Researcher: The target is a bacterial DUF433 domain-containing protein.

Target sequence: MSDLLGRITINPKQCGGRPCIRGMRIRVSDVLDLFAAGLSAEQILEEMPDLEADDLKAALVYASRKLNHPVLVA

Starting antibody Fv, numbered sequentially along each chain: VH: QVQLVQSGAEVKKPGASVKVSCKASGYTFDDYAIHWVRQAPGQGLEWMGYINPYNGRTKYAQNFQDRVTMTRDTSISTAYMELSRLRSDDTAVYYCARRLPRFPSLAAGYWGQGTTVTVSS VL: DIVMSQSPSSLSASVGDRVTITCKSSQSIYLNAFGQRQLAWYQQKPGKSPKLLIYWVSNRASGVPDRFSGSGSGTDFTLTISSLQPEDFATYYCQQSYGTYTFGQGTKLEIK

Predicted structure:
Amino acid sequence: MSDLLGRITINPKQCGGRPCIRGMRIRVSDVLDLFAAGLSAEQILEEMPDLEADDLKAALVYASRKLNHPVLVA
Amino acid sequence: QVQLVQSGAEVKKPGASVKVSCKASGYTFDDYAIHWVRQAPGQGLEWMGYINPYNGRTKYAQNFQDRVTMTRDTSISTAYMELSRLRSDDTAVYYCARRLPRFPSLAAGYWGQGTTVTVSS
Amino acid sequence: DIVMSQSPSSLSASVGDRVTITCKSSQSIYLNAFGQRQLAWYQQKPGKSPKLLIYWVSNRASGVPDRFSGSGSGTDFTLTISSLQPEDFATYYCQQSYGTYTFGQGTKLEIK
């Protein structure tokens, strides 16, 4: 099993410390925005030839993991 | 500084193959697709396809699908375009190009210097 | 399959003139999730590689003079040079890049 989350990089000196794909200047949130606009994974890969299918899965897994917290924790 | 430096001019006979190289520097080679575009004498720009250097995935223009092969060697940050079964109308300048870093731009902001391929009997 | 058609095919003009080059696509250019169309303009001088001038219809690339501007939407796009300089005599190409890269046939701008 490939390490999907290993594709997500966080570097304070790059991307402003935001989670990005493989050290690229493409943020996890950029991938999510493409999905939210109604693009399929195939359409995203056609539009952004730099990405591959496991990058998209990694972005979704990462986001799901980060959102799995109680909203009213205070 | 981003640079794309291509191999030198080639003269070939019809039926032969040509392999043009494009050496990248000034950025992480694996992060950006390399596109290939050619220009016949006195003609416009014709897109041939791209390679994703991270995984080797390619997409070819229909006109070239039977004859073009795009490869890369990530250890030397170099992309290759090979065109087989050359014809006289394959005489052209061949360029490699890379997009601007600004997401989500797909515009080709960086170009190699071009490689002249002449196909003559 | 999108076809990009430029007009005029060639143009003669004098230094200081305002020049407009048009590019028409056979289909509406896709508007991405971020509100941008992948429509670009390139300048090419003889014996040289193309140089990016404009991306996303109207955004000037780094180092491109203010006299170059782009506009348009849907299927109709223009490149304008507000005051032509001697170094602007070149061939200009429009390009769309969604799906496949498609270039217009070019517009040659010559000195009058």

Modeller: All structures and outcomes here are computed predictions, and none has been checked by experiment.

Researcher: The first round is VL G99S, in CDR-L3. What happens?

Modeller: Predicted affinity falls, so the starting design stays. VL Gly99 only grazes target Glu46. Serine may crowd the loop or restrict its backbone, but the variant has no reliable pose in which to check.

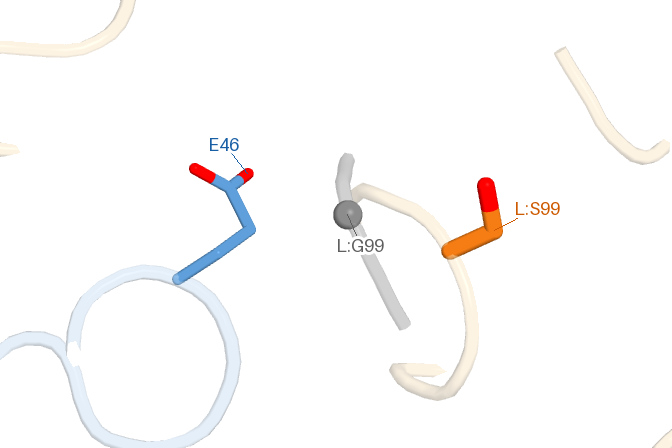
VL G99S near target Glu46, with the old side chain in gray, the new one in orange and target residues in blue. Only one of the repeated predictions is pictured each time, with dashes for its possible hydrogen bonds; a bond that most other predictions lack is treated as absent in the text.

Researcher: What about VH A33Y + N55K?

Modeller: The pair is disfavored by the calculation. In CDR-H1, Ala33 rests against target Pro49 and hydrogen-bonds through its backbone to target Asp50, while Asn55 in CDR-H2 hydrogen-bonds to target Glu52. The new contacts are uncertain, though tyrosine may be too large for alanine's place.

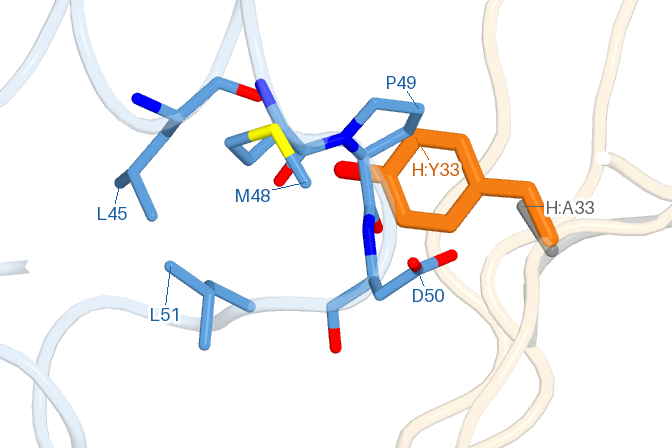
VH A33Y, overlaid on the earlier pose, near target Pro49 and Asp50.

Researcher: And VH Y54N + P104R?

Modeller: It underperforms in silico. Tyr54 in CDR-H2 lies against target Arg22 and Glu52, and Pro104 in CDR-H3 brushes target Met48. The variant cannot be placed with confidence. Losing either the aromatic surface or proline's stiffening of the loop could matter.

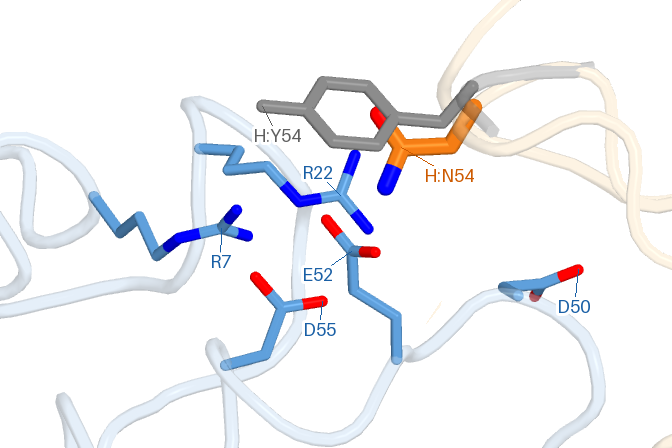
VH Y54N, overlaid on the earlier pose, near target Arg22 and Glu52.

Researcher: How does VH A33M + R99I fare?

Modeller: The predicted effect is negative. Arg99 in CDR-H3 forms a salt bridge with target Asp50, which isoleucine cannot do, and methionine adds bulk where VH Ala33 meets target Pro49. No dependable pose emerges, and either change could be responsible.

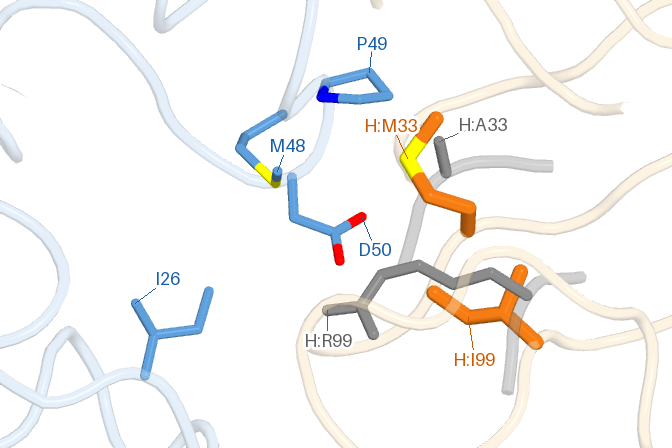
VH A33M + R99I near target Pro49 and Asp50.

Researcher: What does VH F103Q + L106V do in CDR-H3?

Modeller: It is predicted to be deleterious. VH Phe103 covers target Ile26, Asp30, Leu34 and Met48, a largely hydrophobic patch, and VH Leu106 leans on target Glu47 and Met48. Polar glutamine and shorter valine probably cover this surface less well, although their placement is unresolved.

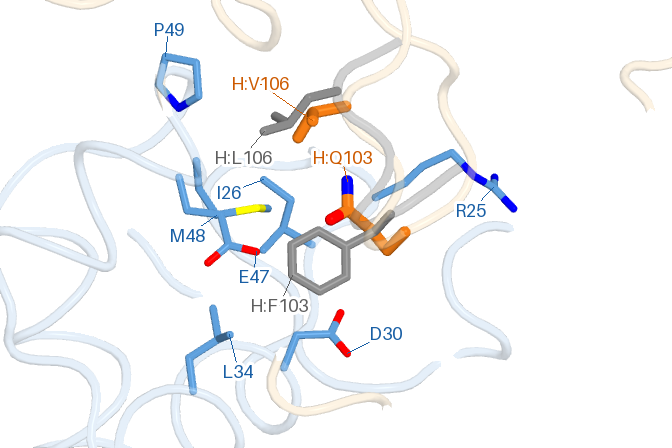
VH F103Q + L106V near target Ile26, Leu34, Glu47 and Met48.

Researcher: And VH N55S + P101D?

Modeller: Predicted affinity rises, making this the best design so far. VH Ser55 keeps the hydrogen bond to target Glu52, which gains another from VH Asn52 and a salt bridge from VH Arg57. The smaller serine may give these neighbors room. VH Leu106 loses its packing against target Met48. VH Asp101, like the proline, only skims target Arg25, though its opposite charge could help. The credit cannot be divided, and both changes carry forward.

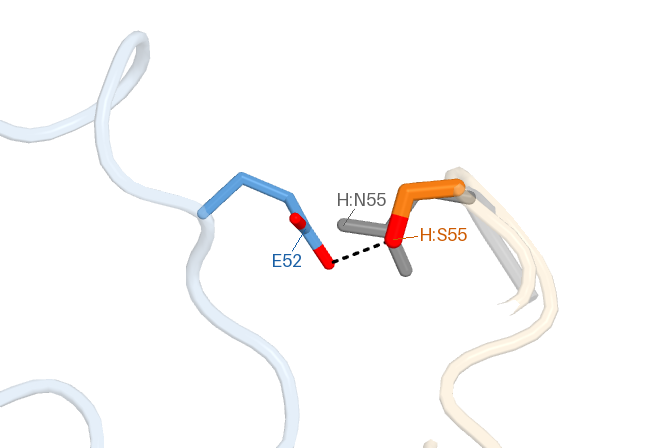
VH N55S near target Glu52.

Researcher: What about VH N52R, in CDR-H2?

Modeller: Predicted affinity falls sharply. VH Asn52 hydrogen-bonds to the target backbone at Pro49 and Asp50, and to target Glu52. Arginine might seem suited to this acidic stretch, but it yields no trustworthy pose. It is probably too long to reproduce the short amide's bonds.

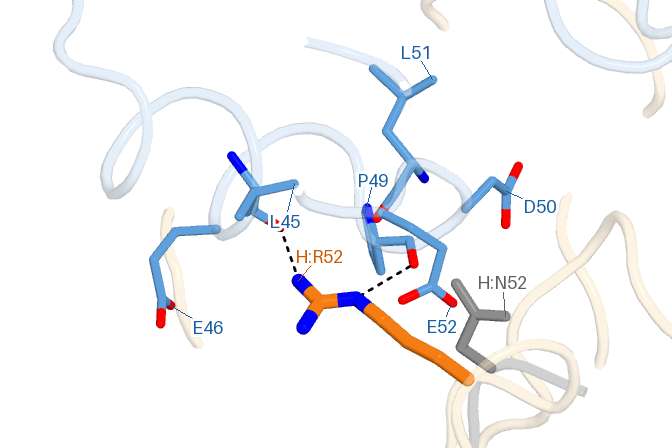
VH N52R near target Pro49, Asp50 and Glu52.

Researcher: How does VH A33E + R57K compare?

Modeller: The calculation strongly disfavors it. Besides its salt bridge, Arg57 in CDR-H2 hydrogen-bonds to the target backbone at Pro49 and Leu51. Lysine keeps the charge but lacks arginine's broad array of donors, while glutamate at VH 33 would bring bulk and negative charge near target Asp50. Both explanations are inferences, since the new arrangement is uncertain.

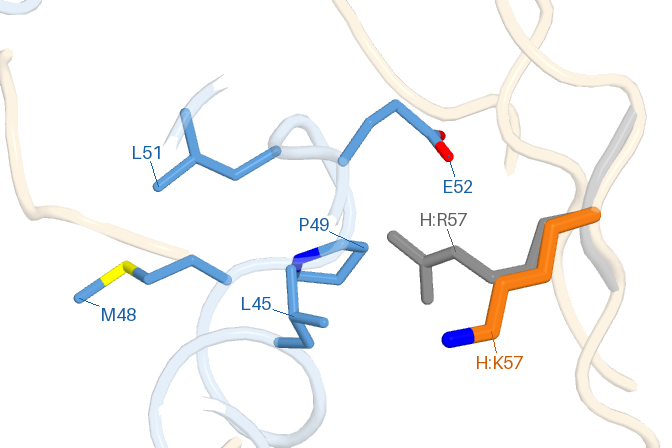
VH R57K, overlaid on the earlier pose, near target Pro49, Leu51 and Glu52.

Researcher: And VH H35Y + R57S?

Modeller: It underperforms badly in silico. His35 in CDR-H1 makes no persistent target contact, while serine looks too short to replace the links from VH Arg57 to target Pro49, Leu51 and Glu52. The model does not settle on a binding geometry.

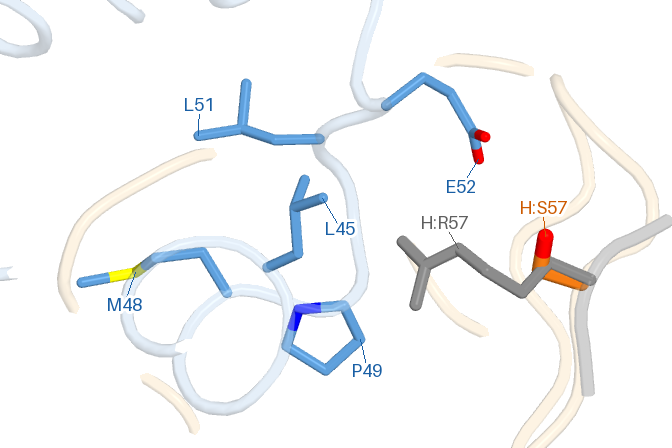
VH R57S, overlaid on the earlier pose, near target Pro49, Leu51 and Glu52.

Researcher: What does VH H35Y do alone?

Modeller: Its predicted effect is negative, though less so, suggesting that R57S added to the previous loss. Tyrosine makes no lasting target contact either, so it may act by shifting its neighbors. VH Pro104 and Leu106 gain packing against target Met48 and Pro49, respectively. However, polar links disappear between VH Asn52 and the target Asp50 backbone, VH Arg57 and target Glu52, and VL Tyr30 and target Glu47.

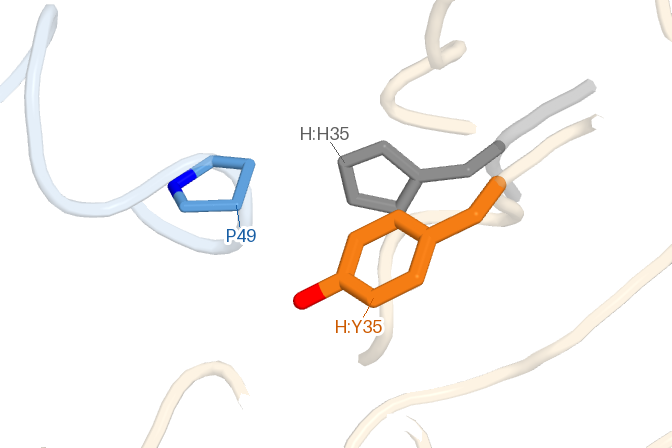
VH H35Y near target Pro49.

Researcher: What about VH D31N, in CDR-H1?

Modeller: The calculation favors it, and it joins the best design so far. VH Asp31 forms a salt bridge with target Arg22. Asparagine instead hydrogen-bonds to both that residue's side chain and its backbone, while still resting on target Met24. An amide can donate as well as accept hydrogen bonds, which may suit this loop better than a charge does.

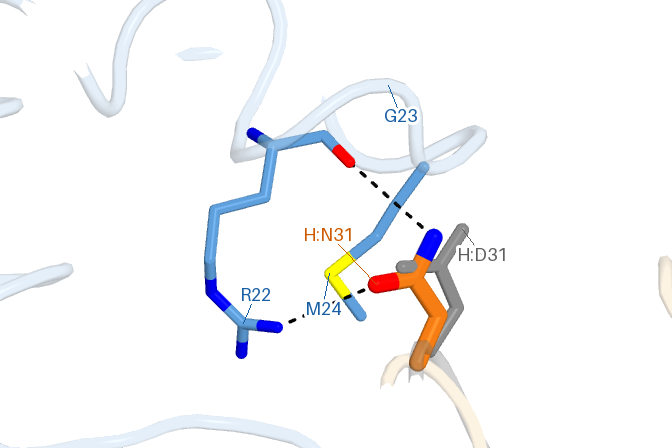
VH D31N near target Arg22, Gly23 and Met24.

Researcher: How does VH R99K + VL Y30N fare?

Modeller: Predicted affinity falls. VH Lys99 preserves the packing and salt bridge with target Asp50, but in CDR-L1, Asn30 loses tyrosine's hydrogen bond to target Glu47, presumably for lack of reach. VH Arg57 also trades its salt bridge with target Glu52 for a hydrogen bond to the target Leu45 backbone. Neither change is isolated here.

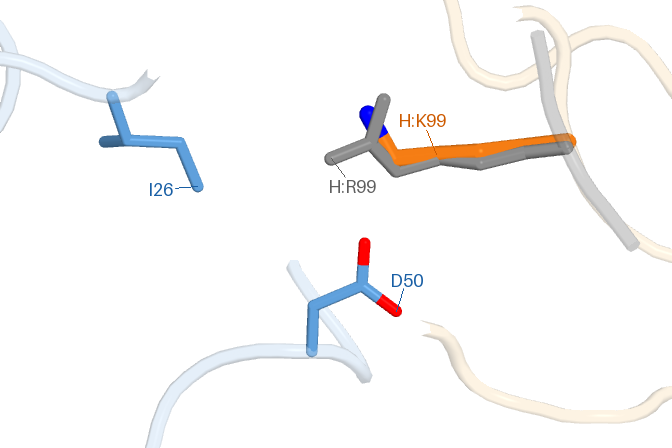
VH R99K near target Ile26 and Asp50.

Researcher: And VH S55N + VL F34V?

Modeller: This pair is predicted to be strongly deleterious. Phe34 in CDR-L1 lies across target Asp30, Asp33 and Leu34, a helical surface that valine fails to engage. The restored VH Asn55 hardly reaches target Glu52. VH Asn52 and Arg57 lose their links to that glutamate, and VH Asn52 also releases the target Asp50 backbone. That fits the idea that serine leaves its neighbors room, though the lost ring may matter as much.

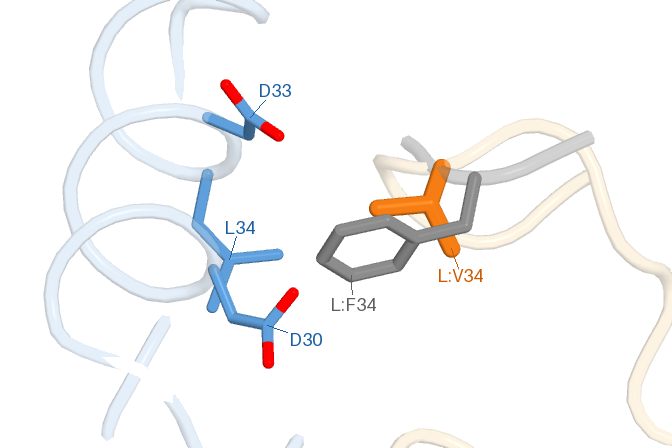
VL F34V near target Asp30, Asp33 and Leu34.

Researcher: What happens with VH A33F + VL F34H?

Modeller: Predicted affinity falls steeply. With no credible pose, I can only infer that phenylalanine crowds target Pro49, or that the smaller, more polar histidine covers target Leu34 poorly. Every replacement of VH Ala33 so far underperforms, but always alongside another change.

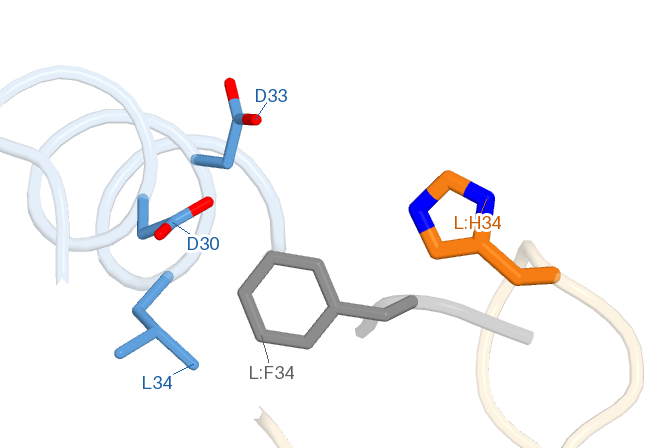
VL F34H, overlaid on the earlier pose, near target Asp30, Asp33 and Leu34.

Researcher: What about VH Y32F + D101S?

Modeller: The pair is disfavored by the calculation. Before and after, position 32 in CDR-H1 only grazes target Asp50, as position 101 in CDR-H3 does target Arg25. The contacts do not explain this result.

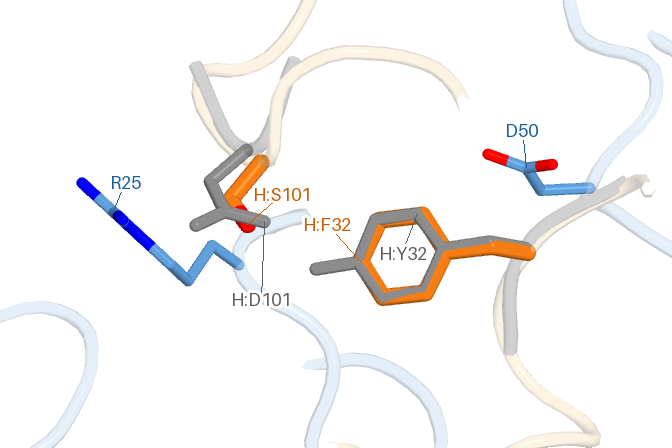
VH Y32F + D101S near target Arg25 and Asp50.

Researcher: And VH R57S + VL Y98W?

Modeller: The predicted effect is strongly negative. VH Ser57 keeps none of arginine's bonds to target Pro49, Leu51 and Glu52, and VL Phe34 loses its packing against target Asp30. In CDR-L3, Trp98 settles against target Glu47, which tyrosine only brushes, and VH Leu106 gains packing with target Pro49. Those gains apparently cannot cover the losses.

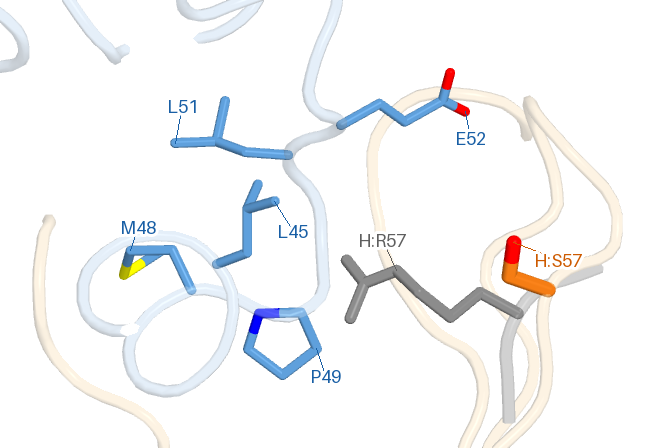
VH R57S near target Pro49, Leu51 and Glu52.

Researcher: How does VH R57K + VL Y30S compare?

Modeller: It underperforms in silico by a wide margin. VH Lys57 loses arginine's bonds and merely skims target Leu45, while VL Ser30 loses the hydrogen bond to target Glu47. VH Pro104 does gain packing with target Met48. Positive charge alone seems insufficient at VH 57, though the missing tyrosine may share the blame.

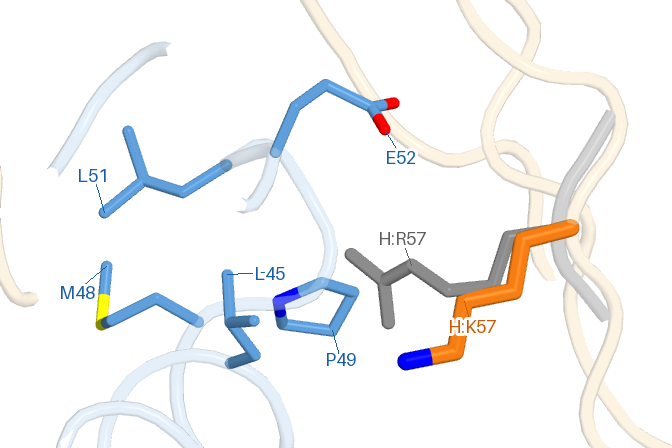
VH R57K near target Leu45, Pro49, Leu51 and Glu52.

Researcher: What does VH D30T + L106N do?

Modeller: It is predicted to be beneficial, and both changes are kept. In CDR-H1, Asp30 hardly meets target Arg22, whereas VH Thr30 hydrogen-bonds to it through its own backbone. In CDR-H3, Leu106 by now only brushes target Glu47, Met48 and Pro49, whereas asparagine hydrogen-bonds to the target Glu47 backbone. VH Pro104 also settles against target Met48. Both sites exchange loose contact for a hydrogen bond, so either could account for the gain.

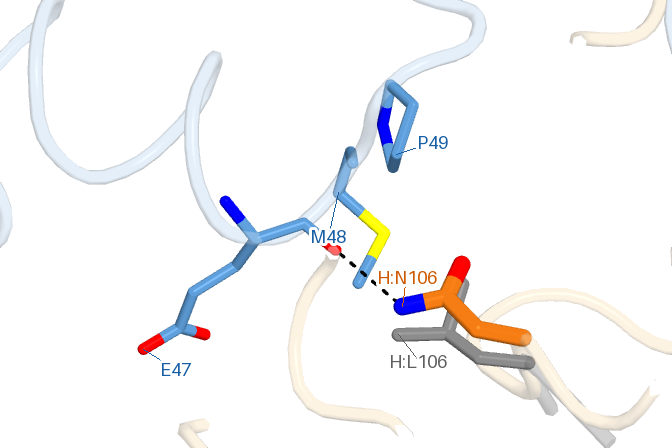
VH L106N near target Glu47, Met48 and Pro49.

Researcher: Which design is best overall?

Modeller: The one carrying VH D30T + D31N + N55S + P101D + L106N. It far outperforms the start in silico, and its interface is predicted with confidence.

Final design: VH: QVQLVQSGAEVKKPGASVKVSCKASGYTFTNYAIHWVRQAPGQGLEWMGYINPYSGRTKYAQNFQDRVTMTRDTSISTAYMELSRLRSDDTAVYYCARRLDRFPSNAAGYWGQGTTVTVSS VL: DIVMSQSPSSLSASVGDRVTITCKSSQSIYLNAFGQRQLAWYQQKPGKSPKLLIYWVSNRASGVPDRFSGSGSGTDFTLTISSLQPEDFATYYCQQSYGTYTFGQGTKLEIK

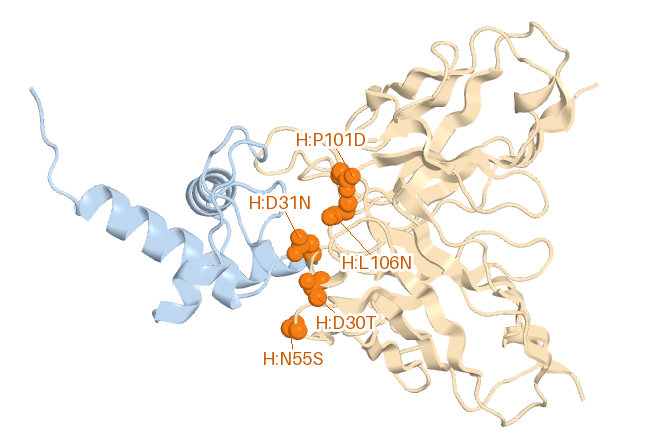
The whole final complex, with the target in pale blue, the binder in pale orange and side chains that differ from the start as orange spheres.

Researcher: What does this target want from a binder?

Modeller: The predictions favor a closely fitted polar network along the target from Glu47 to Glu52. It uses a short amide at VH 52, arginine at VH 57, a small hydrogen-bonding residue at VH 55 and a positive charge at VH 99 facing target Asp50. VH Ala33 and Tyr50 rest against target Pro49, while VH Asn106 and VL Tyr30 hydrogen-bond to target Glu47.

Around target Arg22, they favor neutral polar residues at VH 30 and 31, with VH Tyr54 alongside. Phenylalanines at VH 103 and VL 34 cover the patch around target Ile26, Leu34 and Met48, joined by VH Pro104.

Single changes argue against arginine at VH 52, tyrosine at VH 35 and serine at VL 99. Paired changes suggest, less firmly, avoiding bulk at VH 33, replacements for VH Arg57 and removal of the contacting aromatic rings.